# A nanobody against a putative pre-16S rRNA nuclease

## The starting interface

The target is a putative pre-16S rRNA nuclease from an Actinomycetota bacterium, possibly just one domain of it. All structures and binding outcomes here are computed, and none comes from an assay.

Target sequence: MTTGLALVRKIALDIGSKRIGIAITDETNTLARPLTTIERSNVKTEAKMLTRIIKENEVDIIVAGMPVDLKGAKGVAAQNIEEYLEKLDKLTDTPIIRYDERFTTKIAEDFLRASGLKKGKRKKIIDEAAATIILQNYLEHAKKNQA

Starting nanobody: QVQLVESGGGPVEAGGSLRLSCAASGRDLSKYNIAWFRQAPGKEREFLSVLIKNGQVISIADSVKGRFTMSRDPAKITVYLQMNGLKPEDTAVYYCAANSSHVIWFDGDEDDYDDWGQGTQVTVSS

Here is the predicted structure of the unmutated complex.
Amino acid sequence: MTTGLALVRKIALDIGSKRIGIAITDETNTLARPLTTIERSNVKTEAKMLTRIIKENEVDIIVAGMPVDLKGAKGVAAQNIEEYLEKLDKLTDTPIIRYDERFTTKIAEDFLRASGLKKGKRKKIIDEAAATIILQNYLEHAKKNQA
Amino acid sequence: QVQLVESGGGPVEAGGSLRLSCAASGRDLSKYNIAWFRQAPGKEREFLSVLIKNGQVISIADSVKGRFTMSRDPAKITVYLQMNGLKPEDTAVYYCAANSSHVIWFDGDEDDYDDWGQGTQVTVSS
Repeated sequence: MTTGLALVRKIALDIGSKRIGIAITDETNTLARPLTTIERSNVKTEAKMLTRIIKENEVDIIVAGMPVDLKGAKGVAAQNIEEYLEKLDKLTDTPIIRYDERFTTKIAEDFLRASGLKKGKRKKIIDEAAATIILQNYLEHAKKNQA
Repeated sequence: QVQLVESGGGPVEAGGSLRLSCAASGRDLSKYNIAWFRQAPGKEREFLSVLIKNGQVISIADSVKGRFTMSRDPAKITVYLQMNGLKPEDTAVYYCAANSSHVIWFDGDEDDYDDWGQGTQVTVSS
């Protein structure tokens, strides 16, 4: 019987204009894995879906990838994500941690291009892979902080 | 909107310890993310660590990892920075800062924080 120690999980969001890729940690918060992709419609609908995921998986932290350039400047994509996060902040009590995702999407695209998958299937996998890379990097960074 | 006060600073010999406190006149701090920063003379302000609203410490600067620890009291009215193994390069003014949003940067960004204490001086002699 191993149910006496419930570990809370974390999720990561790769927030795009049309879709949000979602990754989740395992029960030990050691490894990230893809969870799902949400087609965007409006923030209230997405917040309800996230709330369900949070409750069902006992999520304590949302990690949101932030696309900044190599100079640290925020472009239109980063500004759009900030505005989205401000709205989401009003719809959830779960902490949202902004995390630098420079080149995460490109790394995932390059990896999957070598895989030979069809383009449409690749897009869904790329979104979930980017979220997974964000979350894995966060976990390893956070693990170093707990020495 | 919250008035933070740091305390517990002062002179200390190298290798010694200090515990800094951050409080707001007995107010419940669980509605805030609380961060510690420090600023040595002639240097930029340096992020040290943050304790988010749910009580977790999510980040700590490499320069102090293994030596400094954040915590919050059970009543959630005081946030602490325990500093062990102090070195002369730890000499600085130490600030606590608060923000009420659920959204913050992982690596600490002083622009995330709207409310700052006056600072407490820590001076480490060799």

Numbering is sequential along each chain and follows no antibody scheme. The binder's CDR3 pairs backbone to backbone with the target strand at Ile96 and Arg98, while CDR2 sits by target Asp60, Ile61 and Pro95. Binder Trp105 rests against target Met66, Lys74 and Arg98, and binder Phe106 against a largely aromatic patch.

Swapped residues are always the binder's, and their contact partners the target's. Each variant is built on, and compared with, the parent sequence, meaning the best design so far.

## CDR2 and the target's acidic residues

In this model, Gln56 to Glu in CDR2 with His102 to Asn in CDR3 appears to improve binding. Glu56 trades a hydrogen bond to target Asp60 for a salt bridge with Lys10, though Asp60's like charge stays close. Asn102 keeps the strand pairing and adds side-chain hydrogen bonds to Asp89 and the Thr92 backbone. Either swap could be responsible, and both enter the parent sequence.

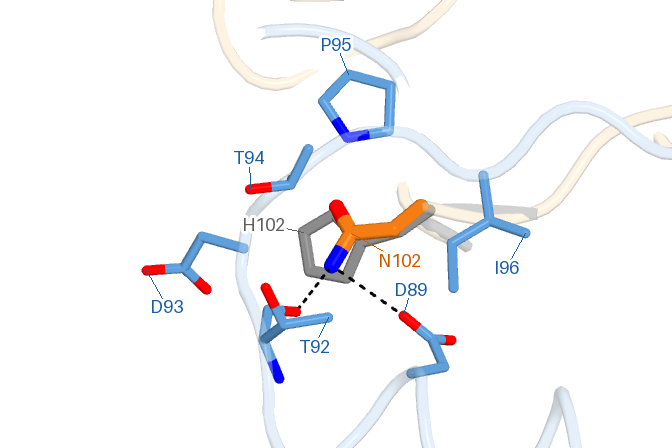
His102 to Asn near target Asp89, Thr92 and Ile96, with the old side chain gray, the new one orange and target residues blue. Here and below, any dashes link polar atoms that lie close in one sampled model; the text follows the consensus of the predictions, so the two can differ.

Flag on Glu56 to Tyr with Ser59 to Pro: possible affinity loss. Tyr56 gives up the salt bridge to lie against target Lys10, Ile61, Ile97 and Tyr138, and Pro59 settles against Ala142 and Asn145. These gains may not repay the lost charge pair and binder Ser101's lost bond to target Asp89.

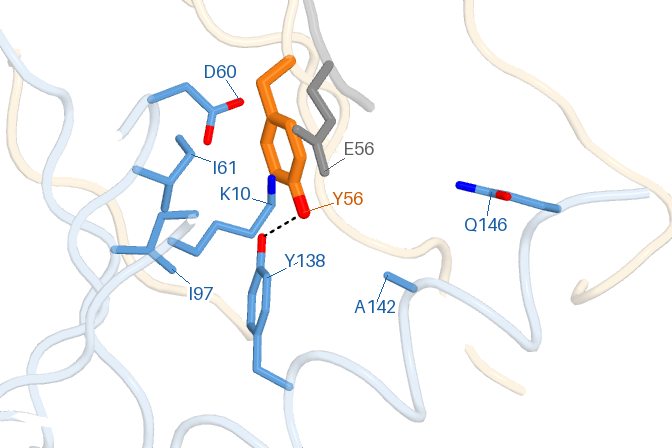
Glu56 to Tyr among target Lys10, Ile61, Ile97 and Tyr138.

Next to the parent sequence, the variant with Ile52 to Phe, Asn102 to Phe and Asp112 to Ile is predicted to bind far worse. It has no reliable placement, so its contacts are unknown. The swaps enlarge a residue beside target Pro95 and remove Asn102's polar side chain and Asp112's salt bridge to Arg98.

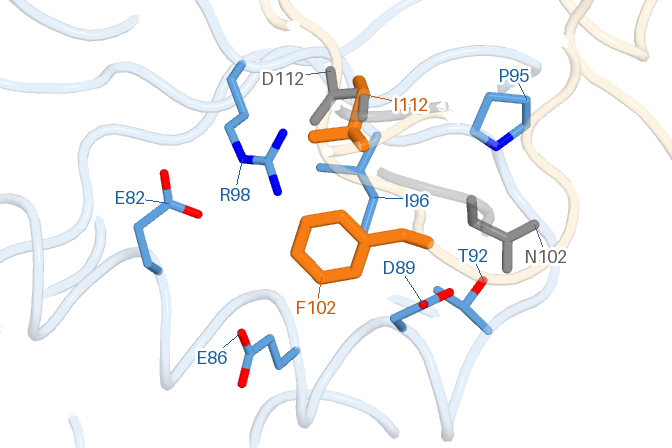
Asn102 to Phe and Asp112 to Ile, laid onto the parent's pose near target Asp89 and Arg98.

Ile58 to Lys with Ser59 to Arg appears, in the model, to leave the binder far worse at binding. Both new side chains find hydrogen bonds, to target Tyr138 and Asn145 respectively. However, Lys58 abandons the hydrophobic contact with Ile97 and brings positive charge near Lys10, a plausible cost.

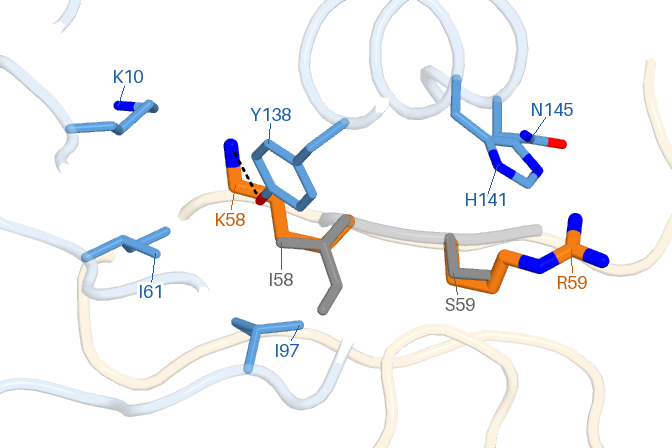
Ile58 to Lys and Ser59 to Arg near target Lys10, Tyr138 and Asn145.

Flag on Glu56 to Tyr with Asn102 to Asp: possible large affinity loss. Tyr56 again forfeits the salt bridge, this time hydrogen-bonding to target Asp60. Asp102 loses asparagine's side-chain bonds and puts a carboxylate beside Asp89 and Asp93, where repulsion is likely.

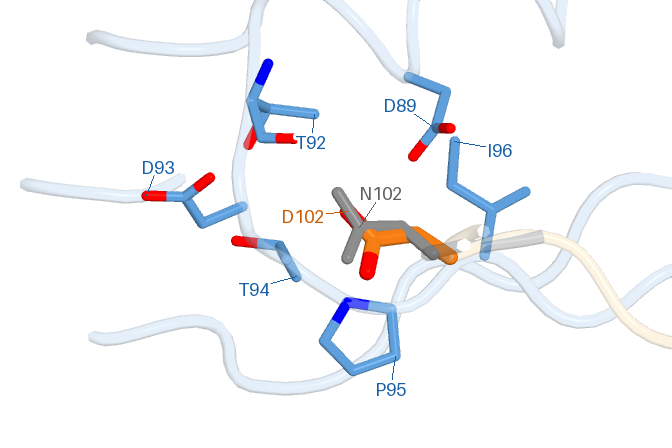
Asn102 to Asp beside target Asp89 and Asp93.

## The paired strand and its flanks

With Asn54 to Trp and Phe106 to Ser, predicted binding falls far below the parent's, and the model cannot place the binder with confidence. In the parent, CDR2's Asn54 bonds to target Asp60, and Phe106 covers Ile97, Tyr99, Tyr138 and His141. Crowding the first site or emptying the second could explain the drop.

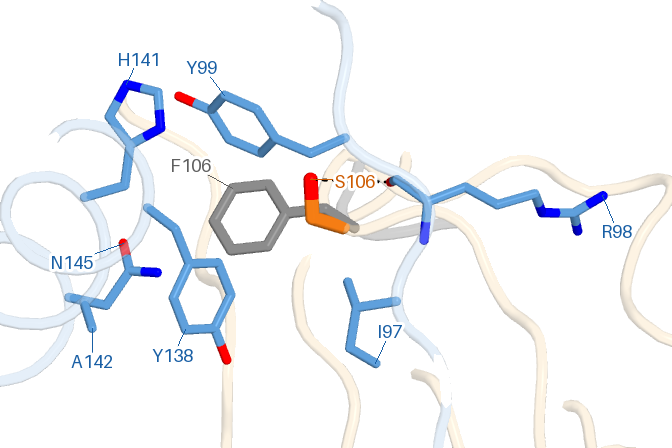
Phe106 to Ser by target Ile97, Tyr99, Tyr138 and His141.

In this model, Ile104 to Val with Asp112 to Glu leaves binding about the same. Val104 loses contact with target Ile97 but keeps the backbone pairing, and Glu112 preserves the salt bridge to Arg98. The parent sequence stands.

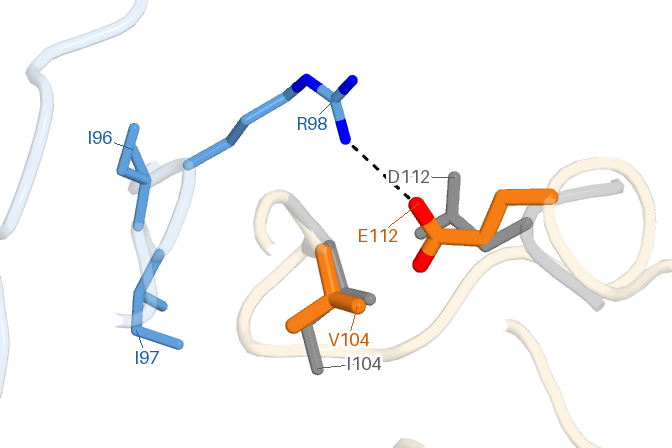
Ile104 to Val and Asp112 to Glu along target Ile96, Ile97 and Arg98.

Flag on Ser59 to Gly with Ser101 to Asn: possible no-op for affinity. Position 59 only grazes target Asn145 either way. Asn101 drops serine's hydrogen bond to Asp89, suggesting that this bond is dispensable. Neither swap is kept.

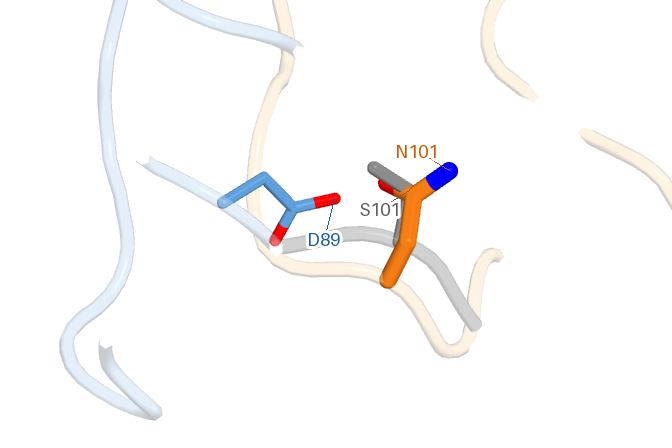
Ser101 to Asn near target Asp89.

Compared with the parent, the Ile104 to Val, Asp107 to Pro variant is expected to bind worse. Val104 behaves as before, and position 107 makes no lasting contact in either form. Proline may constrain the loop, since binder Asn102 and Val103 lose their contacts with target Asp93 and Leu85, respectively.

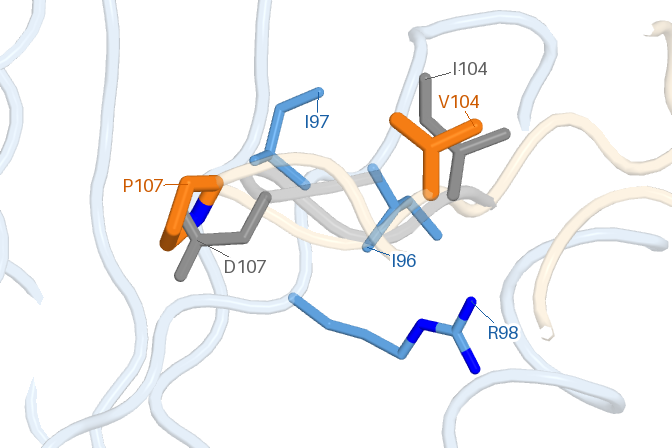
Ile104 to Val and Asp107 to Pro, with target Ile96, Ile97 and Arg98.

Modelled binding is far weaker with Ile58 to Tyr and Ser101 to Lys. Tyr58 loses isoleucine's contact with target Ile97 and its backbone bond to Asn145, merely brushing the helix end. Lys101 forms no steady pair with Asp89, despite the opposite charge.

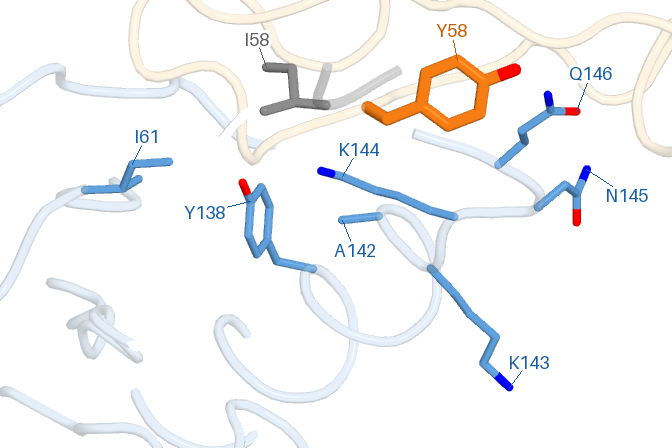
Ile58 to Tyr near target Ala142, Asn145 and Gln146.

Flag on Asn102 to Tyr with Phe106 to Tyr: possible affinity loss. Tyr106 keeps the aromatic contacts and adds a hydrogen bond to target Asn145. Tyr102 lies along Asp93, Thr94 and Pro95 but lacks asparagine's side-chain bonds, which may be the greater cost.

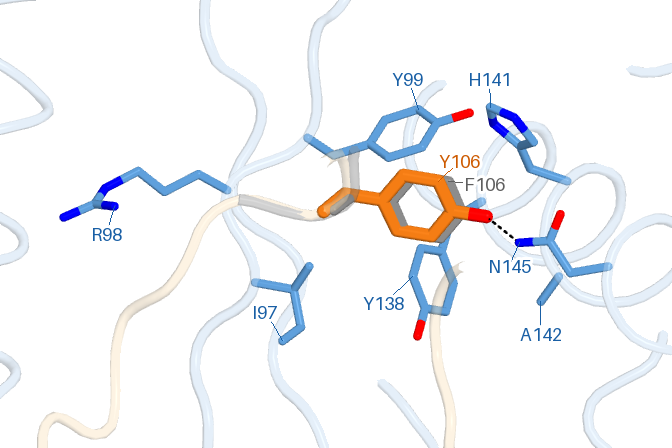
Phe106 to Tyr among target Tyr99, Tyr138, His141 and Asn145.

## Around target Arg98 and Pro95

Next to the parent, the variant with Glu56 to Gln and Val103 to Ser is predicted to bind better. Restoring Gln56 exchanges the Lys10 salt bridge and nearby repulsion for a hydrogen bond to target Asp60. Ser103 gives up contact with Leu85 and Asp89 but bonds to Arg98 through both hydroxyl and backbone, so polarity may suit this spot. Both swaps carry forward.

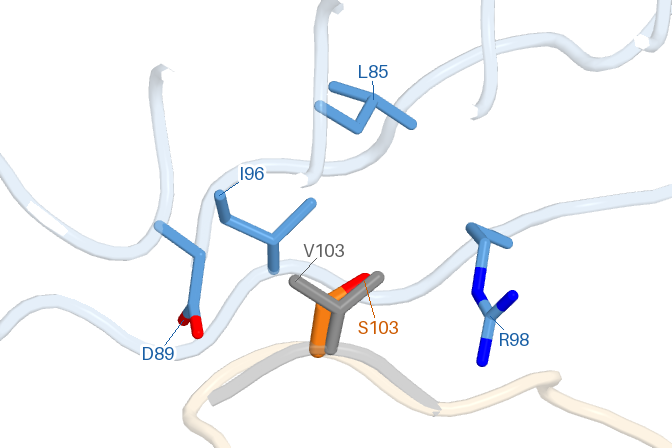
Val103 to Ser among target Leu85, Asp89, Ile96 and Arg98.

In this model, Ile52 to Val, Asn99 to Ser and Ile104 to Val together appear to strengthen binding. Val52 keeps target Pro95 but releases Ile61, Val104 releases Ile97, and CDR3's position 99 still has no steady partner. Binder Asn54 and Gln56 now reach target Pro95 and Ile61, so smaller side chains may let CDR2 settle closer. All three join the parent sequence.

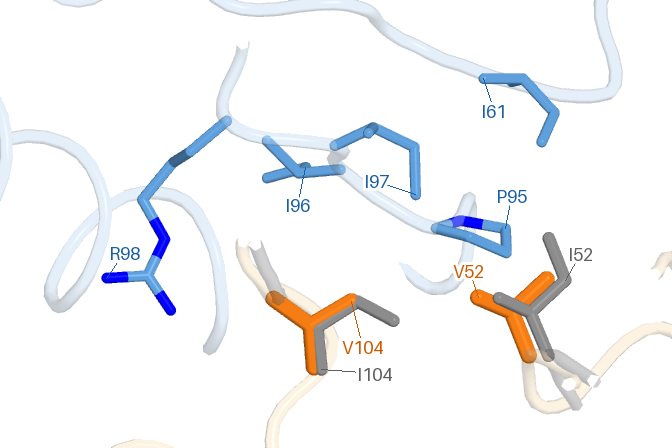
Ile104 to Val and Ile52 to Val near target Ile61, Pro95 and Ile97.

## CDR3 around target Asp89 and His141

Flag on Asn102 to His with Phe106 to Gln: possible affinity loss. His102 bonds to target Asp89 but loses the Thr92 backbone. Gln106 touches the same residues as phenylalanine, though an amide probably suits their aromatic surface less well.

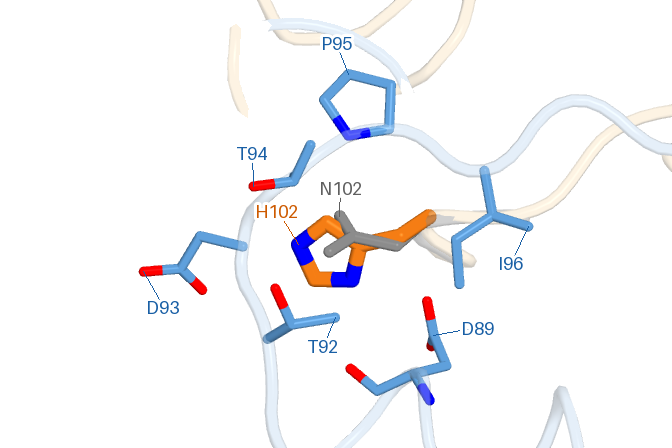
Asn102 to His near target Asp89, Thr92 and Asp93.

The variant with Ser59 to Ala, Ser101 to Glu and Asp112 to Glu is predicted to bind far worse than the parent. Ala59 still only skims target Asn145, and Glu112 keeps the salt bridge. The likely culprit is Glu101, which replaces a hydrogen bond to Asp89 with like charge. Binder Asn102 and Ser103 also lose backbone bonds to target Asp89 and Arg98.

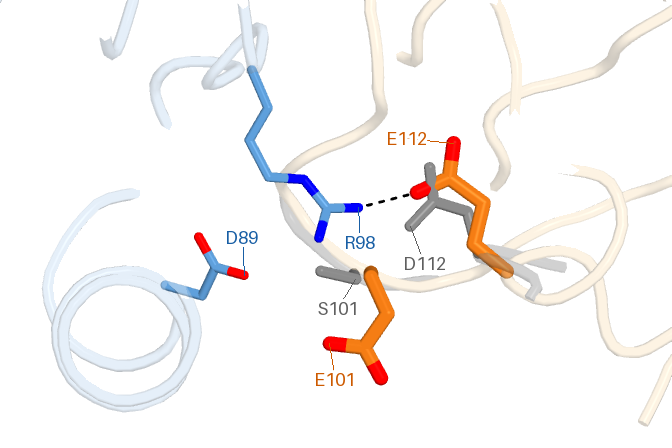
Asp112 to Glu and Ser101 to Glu, with target Arg98 and Asp89.

In this model, Asp107 to Asn with Asp111 to Ser leaves binding no better or worse. Asp107 only grazes target His141, Asp111 has no steady partner, and neither replacement finds one. The parent is retained.

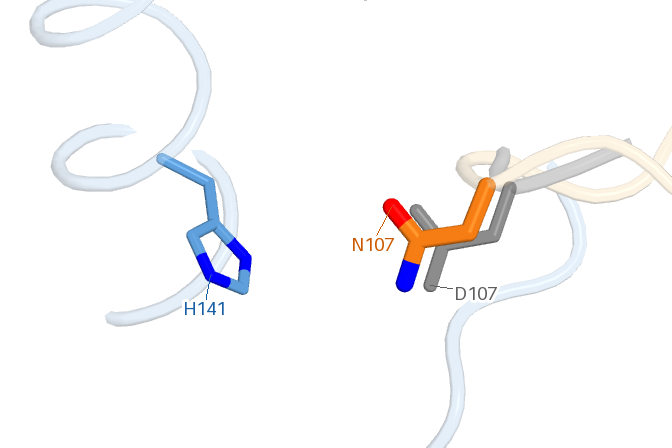
Asp107 to Asn near target His141.

Flag on Asn102 to His with Val104 to Leu: possible affinity loss. Both keep the strand pairing, and His102 bonds to the target's Thr92 and Asp93 backbone. Binder Val52 and Gln56 lose contact with target Pro95 and Ile61, but the contacts at the swapped positions do not explain the decline.

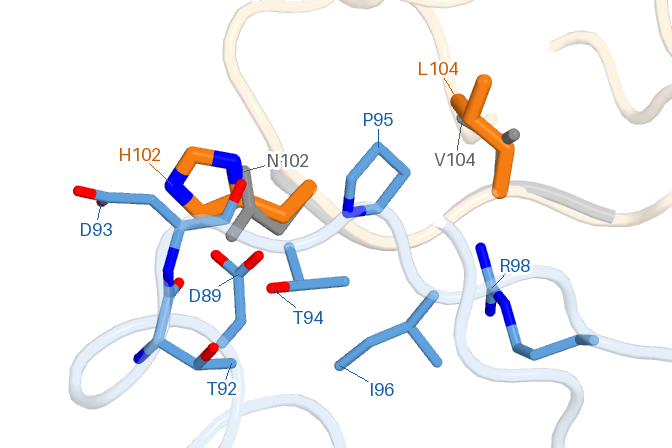
Asn102 to His and Val104 to Leu along target Thr92, Asp93, Ile96 and Arg98.

Against the parent, the variant with Gln56 to Gly, Asn102 to Lys and Ser103 to Thr is expected to bind worse. Thr103 preserves the bonds to target Arg98, but Gly56 loses Asp60 and Ile61. Lys102 hardly reaches Asp89 and no longer pairs with Ile96. Those losses probably dominate.

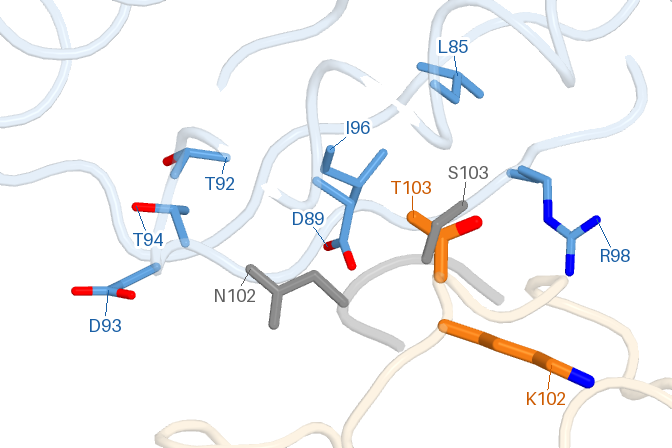
Ser103 to Thr and Asn102 to Lys near target Asp89, Ile96 and Arg98.

## What the target wants

The best design carries Ile52 to Val, Asn99 to Ser, His102 to Asn, Val103 to Ser and Ile104 to Val. It is predicted to bind far better than the start, with a confidently modelled interface.

Final nanobody: QVQLVESGGGPVEAGGSLRLSCAASGRDLSKYNIAWFRQAPGKEREFLSVLVKNGQVISIADSVKGRFTMSRDPAKITVYLQMNGLKPEDTAVYYCAASSSNSVWFDGDEDDYDDWGQGTQVTVSS

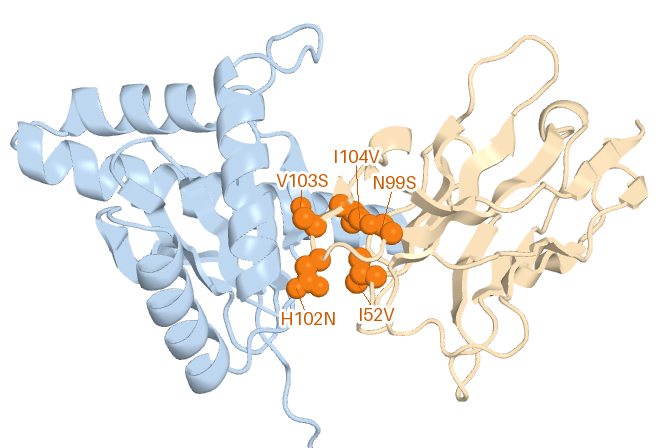
The final complex, with the target pale blue, the binder pale orange and side chains that differ from the start as orange spheres.

The predictions favor a CDR3 whose backbone pairs with target Ile96 and Arg98 through binder positions 102, 104 and 106. Since every swap is tested in company, side-chain preferences remain inferences. They point to a neutral amide at binder 102, a small hydroxyl at 103, a compact hydrophobe at 104 and phenylalanine at 106. Binder Trp105, never varied, stays against the target, while acids at binder 109 and 112 pair with target Lys74 and Arg98.

In CDR2, the predictions favor valine at 52 against target Pro95, amides at 54 and 56 toward Asp60, and isoleucine at 58 against Ile97. They disfavor acids at binder 101 or 102 beside target Asp89, positive charge at 58 near Lys10, bulky aromatics at 52, 54, 56, 58 or 102, and proline at 107.